Q: What is the target, and where does the binder sit?

A: It is the adenylylsulfate reductase alpha-subunit from Actinacidiphila, possibly just one domain. The site is a largely helical surface, mixing hydrophobic side chains with charged ones.

Q: The binder is an 89-residue minibinder, and every replacement is made in it.

Target: MSSSYLRRLADECEGGAGRIRTTTAAAEEAGWEIARQDDGWSFVTSVTDMHARWEALNKVIVGRLHEAAGNFRDSADAFDGTDAATGFDLDFRH

Starting binder: SDVDLGEVFTPEILKGMSKDELKELLAAVSLFIDAGEKFEKNNAKAYKKSKDKDRKKLYKAAKKWFDSGMKKLSEQAIELQELLEEALA

What do the outcomes rest on?

A: Structures and binding changes alike are computed, not measured, and reflect how convincing each variant's predicted interface looks.

Q: The first trial is F to I at position 66, in helix 3, where F66 rests against target M50. Should I worry about binding?

A: Yes, it is predicted to worsen. I66 makes no steady target contact, and binder F32 also loses M50. The shorter, branched side chain probably cannot reach the methionine.

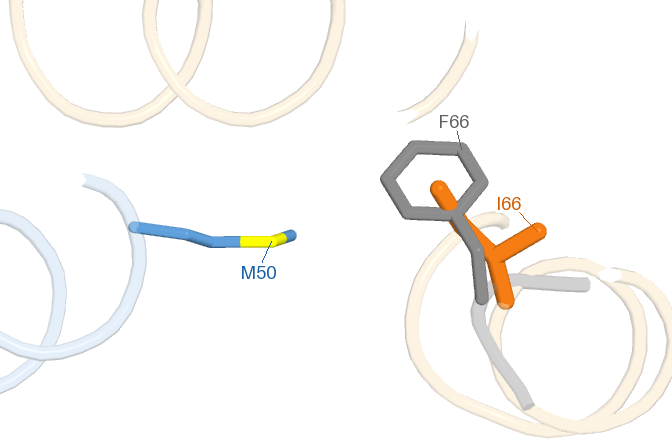
F to I at position 66 beside target M50, with the old side chain gray, the new one orange and target residues blue. In every panel, a dashed line is a polar contact in that particular model; only those that persist from model to model count as bonds in the text.

Q: Estimate the effect of E to K at position 37, in helix 2. E37 has no steady target contact.

A: It likely maintains binding. K37 has none either, so the charge reversal probably goes unnoticed by the target.

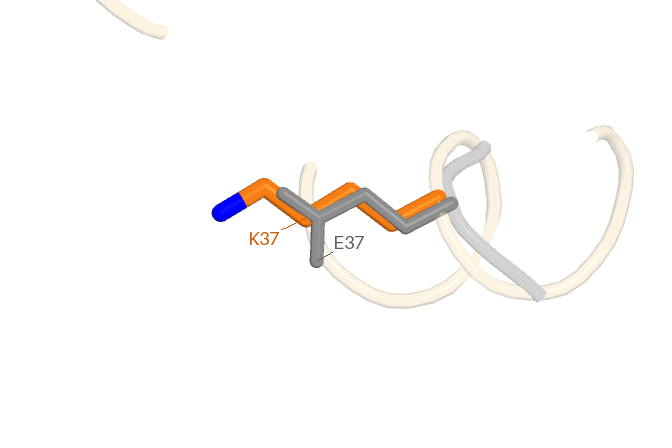
E to K at position 37, with no target residue close enough to draw.

Q: Good or bad for binding: F to Y at position 9? This loop residue packs against target I61 and L65.

A: Bad, by prediction. Y9 keeps both contacts and hydrogen-bonds to the I61 backbone. That bond may not repay the cost of putting a hydroxyl in a hydrophobic patch.

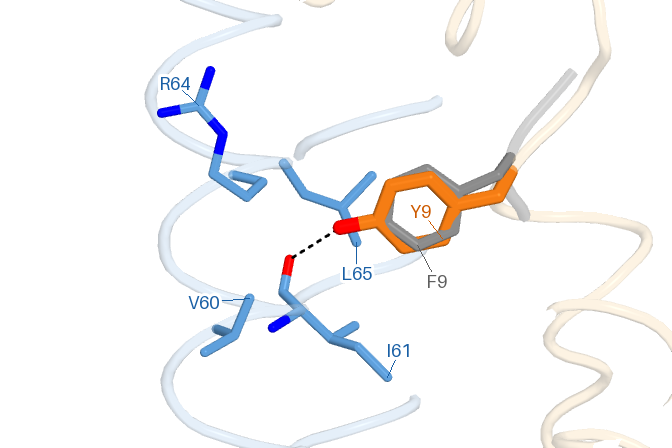
F to Y at position 9, with target V60, I61, R64 and L65.

Q: F32, in helix 2, touches target M50, R53, W54 and L57. Could F to M at position 32 cost some grip?

A: Yes, the predicted grip loosens greatly. The variant has no reliable placement on the target, so there are no contacts to explain the loss.

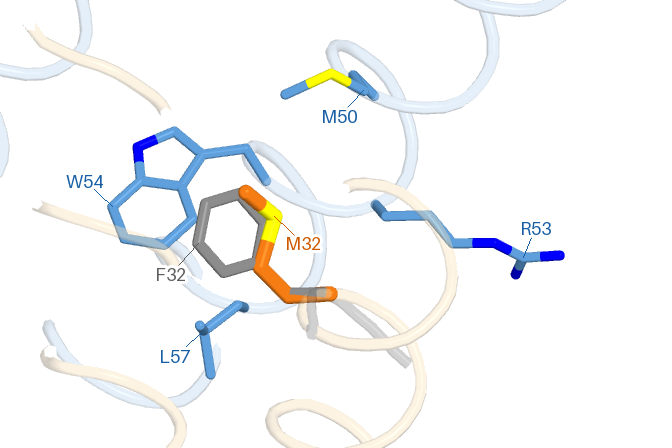
F to M at position 32, with target M50, R53, W54 and L57.

Q: How does E to Q at position 21 change binding? E21, in helix 2, forms a salt bridge with target R64 but lies near the like-charged E67.

A: It leaves predicted binding about as is. Q21 still leans on R64 and hydrogen-bonds to E67, while binder E24 takes over the salt bridge. The gains and losses plausibly cancel.

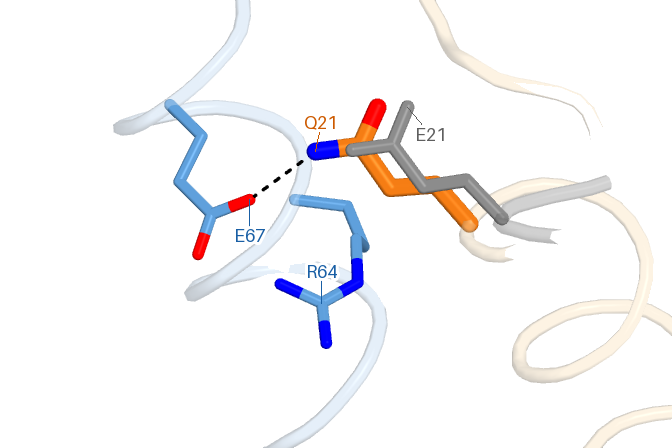
E to Q at position 21, with target R64 and E67.

Q: Should I worry about F to P at position 32, replacing the ring that meets target M50, R53, W54 and L57?

A: No, the prediction leaves binding roughly alone. P32 keeps all but M50, and binder D34 gains a salt bridge with target R53, though some other contacts go. Proline usually strains helices, and the contacts do not clearly explain why it outdoes methionine.

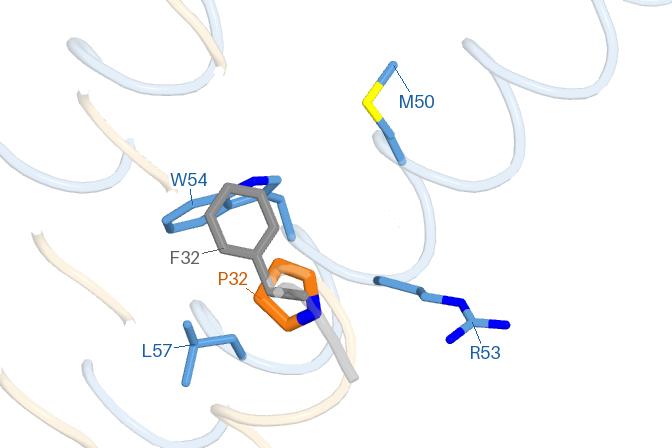
F to P at position 32, with target M50, R53, W54 and L57.

Q: Estimate the effect of F to I at position 39, in helix 2, where F39 lies against target S46.

A: It likely impairs binding. I39 reaches target V47 and M50 as well as S46, but binder F32 loses target R53 and binder Y59 loses target F43. The local gain may come at the expense of packing elsewhere.

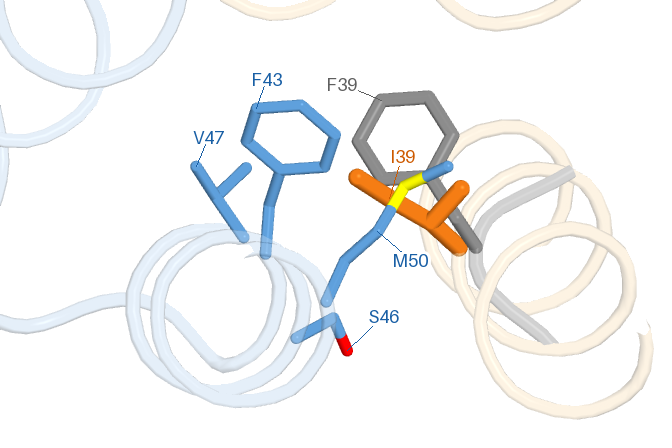
F to I at position 39, with target F43, S46, V47 and M50.

Q: Good or bad: A to F at position 62, in helix 3, where A62 touches target F43?

A: Neither, as modelled. F62 adds target A27 and V47, while binder F39 moves from target S46 to F43. There seems to be room for a ring, but no benefit.

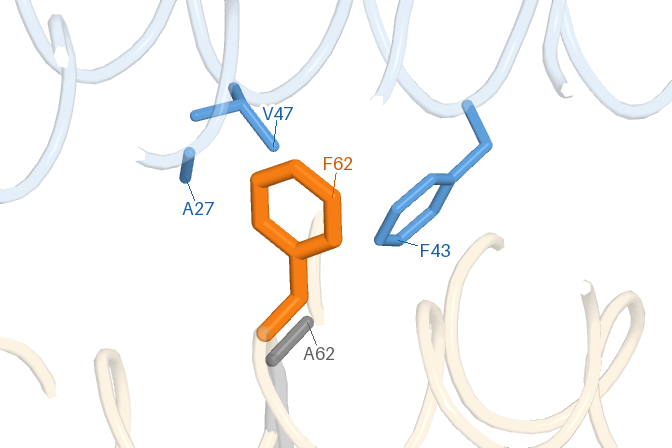
A to F at position 62, with target A27, F43 and V47 and the old binder laid onto the new pose.

Q: Could F to R at position 66, replacing the ring on target M50, cost some grip?

A: Yes, the computed grip loosens. R66 only grazes M50. Like isoleucine, it gives up that packing, suggesting that a broad hydrophobic ring suits this spot.

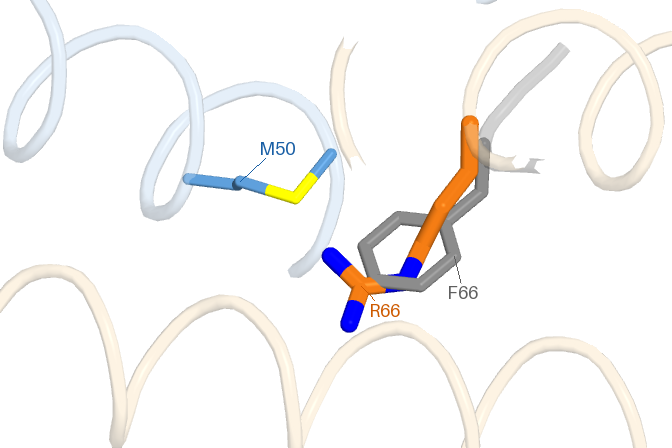
F to R at position 66, with target M50.

Q: What does L to K at position 5 do? This loop leucine just brushes target I20, W54 and I61.

A: It erodes predicted binding. K5 has no steady target contact, and gains along helix 2 do not compensate. Even light hydrophobic cover may matter here.

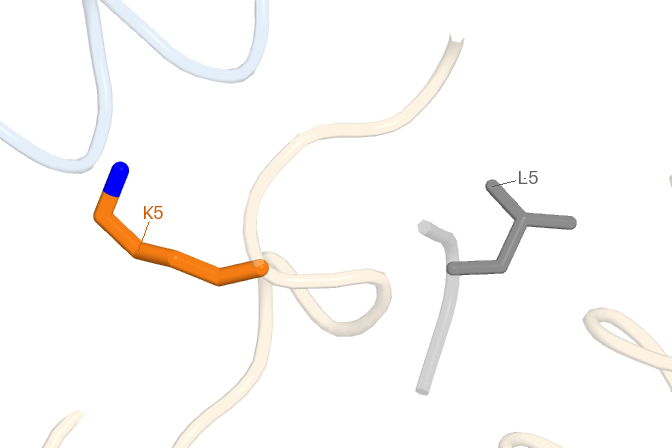
L to K at position 5, with the old binder laid onto the new pose and no target residue close enough to draw.

Q: I13, in helix 1, nestles against target C13, L65 and F72. Should I worry about I to Y at position 13?

A: Yes, binding is predicted to worsen sharply, and no dependable pose emerges. Tyrosine may be too bulky and polar for this hydrophobic pocket.

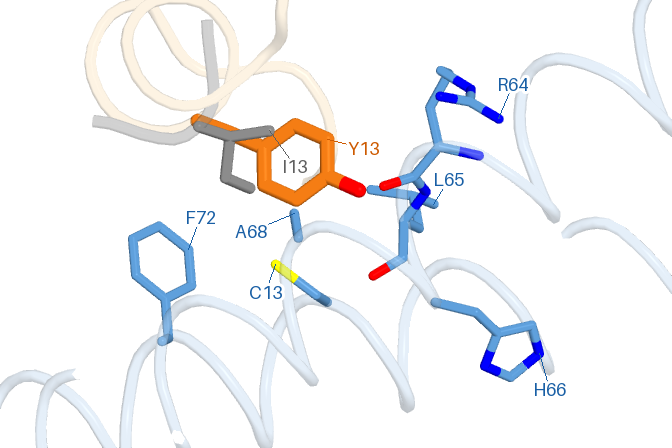
I to Y at position 13, laid onto the earlier design's pose, with target C13, R64, L65, H66, A68 and F72.

Q: Estimate the effect of N to S at position 43, in helix 2. Binder N43 hardly touches target F43.

A: It likely improves binding, and this becomes the best design so far. S43 makes just as little contact, but binder F39, N42 and A46 gain packing against target F43, S46 and W41, respectively. A smaller side chain may let the helix settle closer.

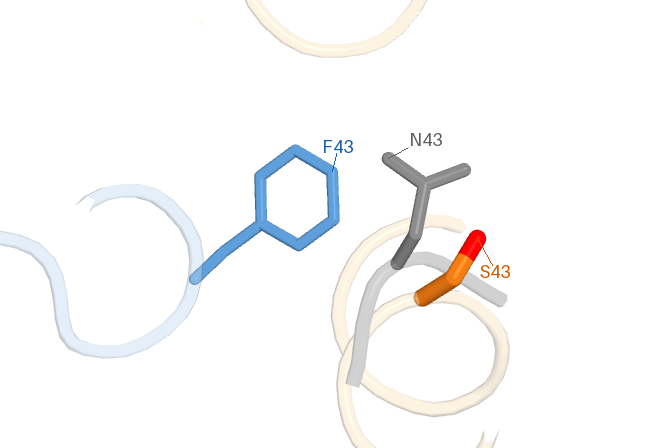
N to S at position 43, with target F43.

Q: Building on that design, is S to Y at position 43 good or bad? The serine only skims target F43.

A: The prediction says bad, so serine stays. Y43 does pack against target F43, but binder F39, N42 and A46 lose target M50, S46 and W41, respectively. The ring probably props the helix away.

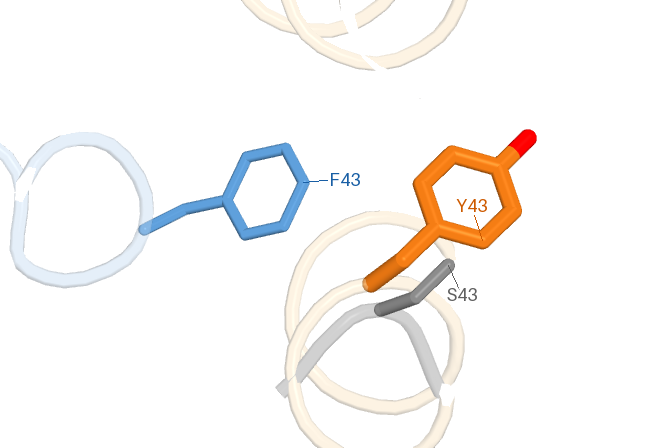
S to Y at position 43, with target F43.

Q: Could F to S at position 9, replacing the ring on target I61 and L65, cost some grip?

A: Yes, a great deal in the prediction. S9 has no steady target contact, the pose shifts, and binder I13 loses target C13. Together with the tyrosine result, this suggests the loop needs a large, nonpolar anchor.

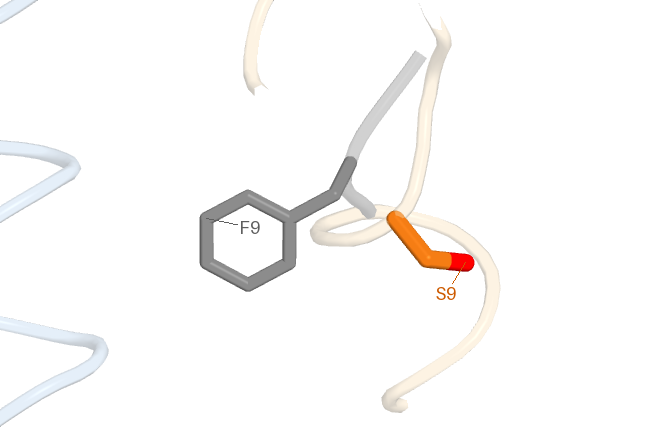
F to S at position 9, with the old binder laid onto the new pose and no target residue close enough to draw.

Q: How does F to V at position 32 change binding? F32 still spans target M50, R53, W54 and L57.

A: It weakens modelled binding. V32 drops M50, and binder A46 and R55 lose target W41. Proline also dropped M50 without penalty, so that contact alone cannot explain the result.

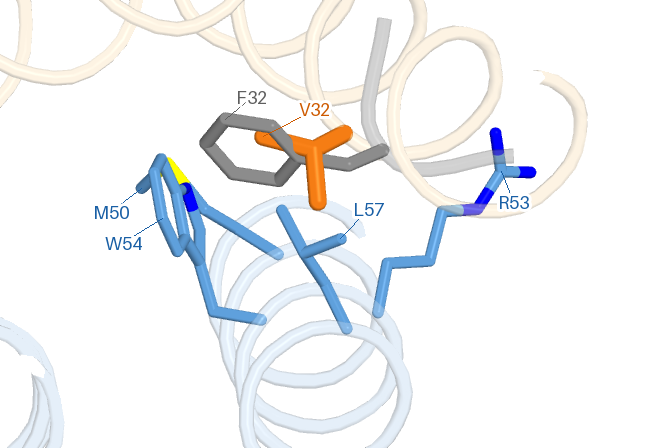
F to V at position 32, with target M50, R53, W54 and L57.

Q: L25, in helix 2, rests on target V60. Should I worry about L to M at position 25?

A: No, it should enhance predicted binding, and this becomes the best design so far. M25 packs against target I61 and R64 instead, and binder V8 gains target G16, though binder L5 loses target W54 and binder E12 loses its hydrogen bond to target Y5. The longer, flexible side chain probably fits better between I61 and the arginine's nonpolar stem.

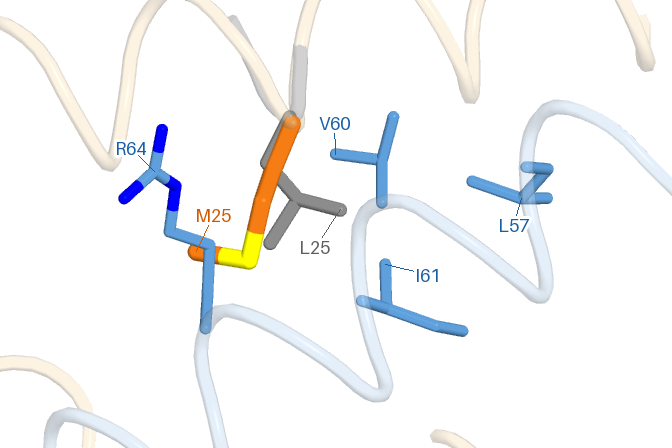
L to M at position 25, with target L57, V60, I61 and R64.

Q: Which design comes out best overall?

A: The one carrying N to S at position 43 and L to M at position 25. It is predicted to bind far better than the start, with a confidently modelled interface.

Final binder: SDVDLGEVFTPEILKGMSKDELKEMLAAVSLFIDAGEKFEKNSAKAYKKSKDKDRKKLYKAAKKWFDSGMKKLSEQAIELQELLEEALA

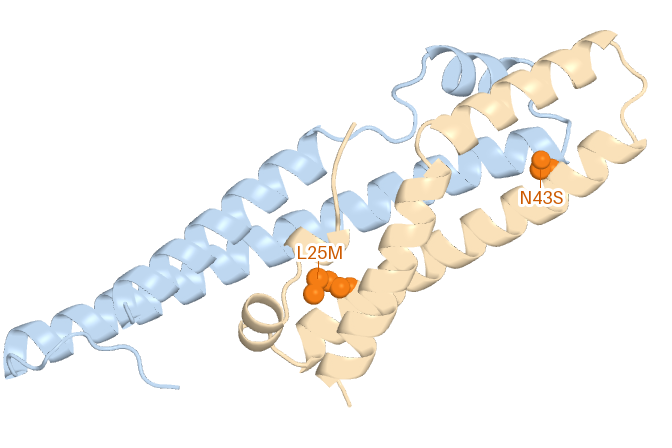
The final complex, with the target pale blue, the binder pale orange and side chains that differ from the start as orange spheres.

Q: What does this target want from a binder?

A: The predictions favor hydrophobic cover along its helices. Around target C13, I61 and L65, that means binder F9, I13 and M25, with L5 nearby. Around target M50 and W54, it means F32 and F66, although proline is tolerated at 32. Near target F43, they favor F39 and a small serine at binder position 43.

Binder positions 21, 37 and 62 tolerate the replacements tried. The predictions argue against polar or charged side chains at 5, 9 and 66, tyrosine at 13 or 43, isoleucine at 39 or 66, and methionine or valine at 32. Extra contacts at one residue are not enough, so watch what its neighbors lose.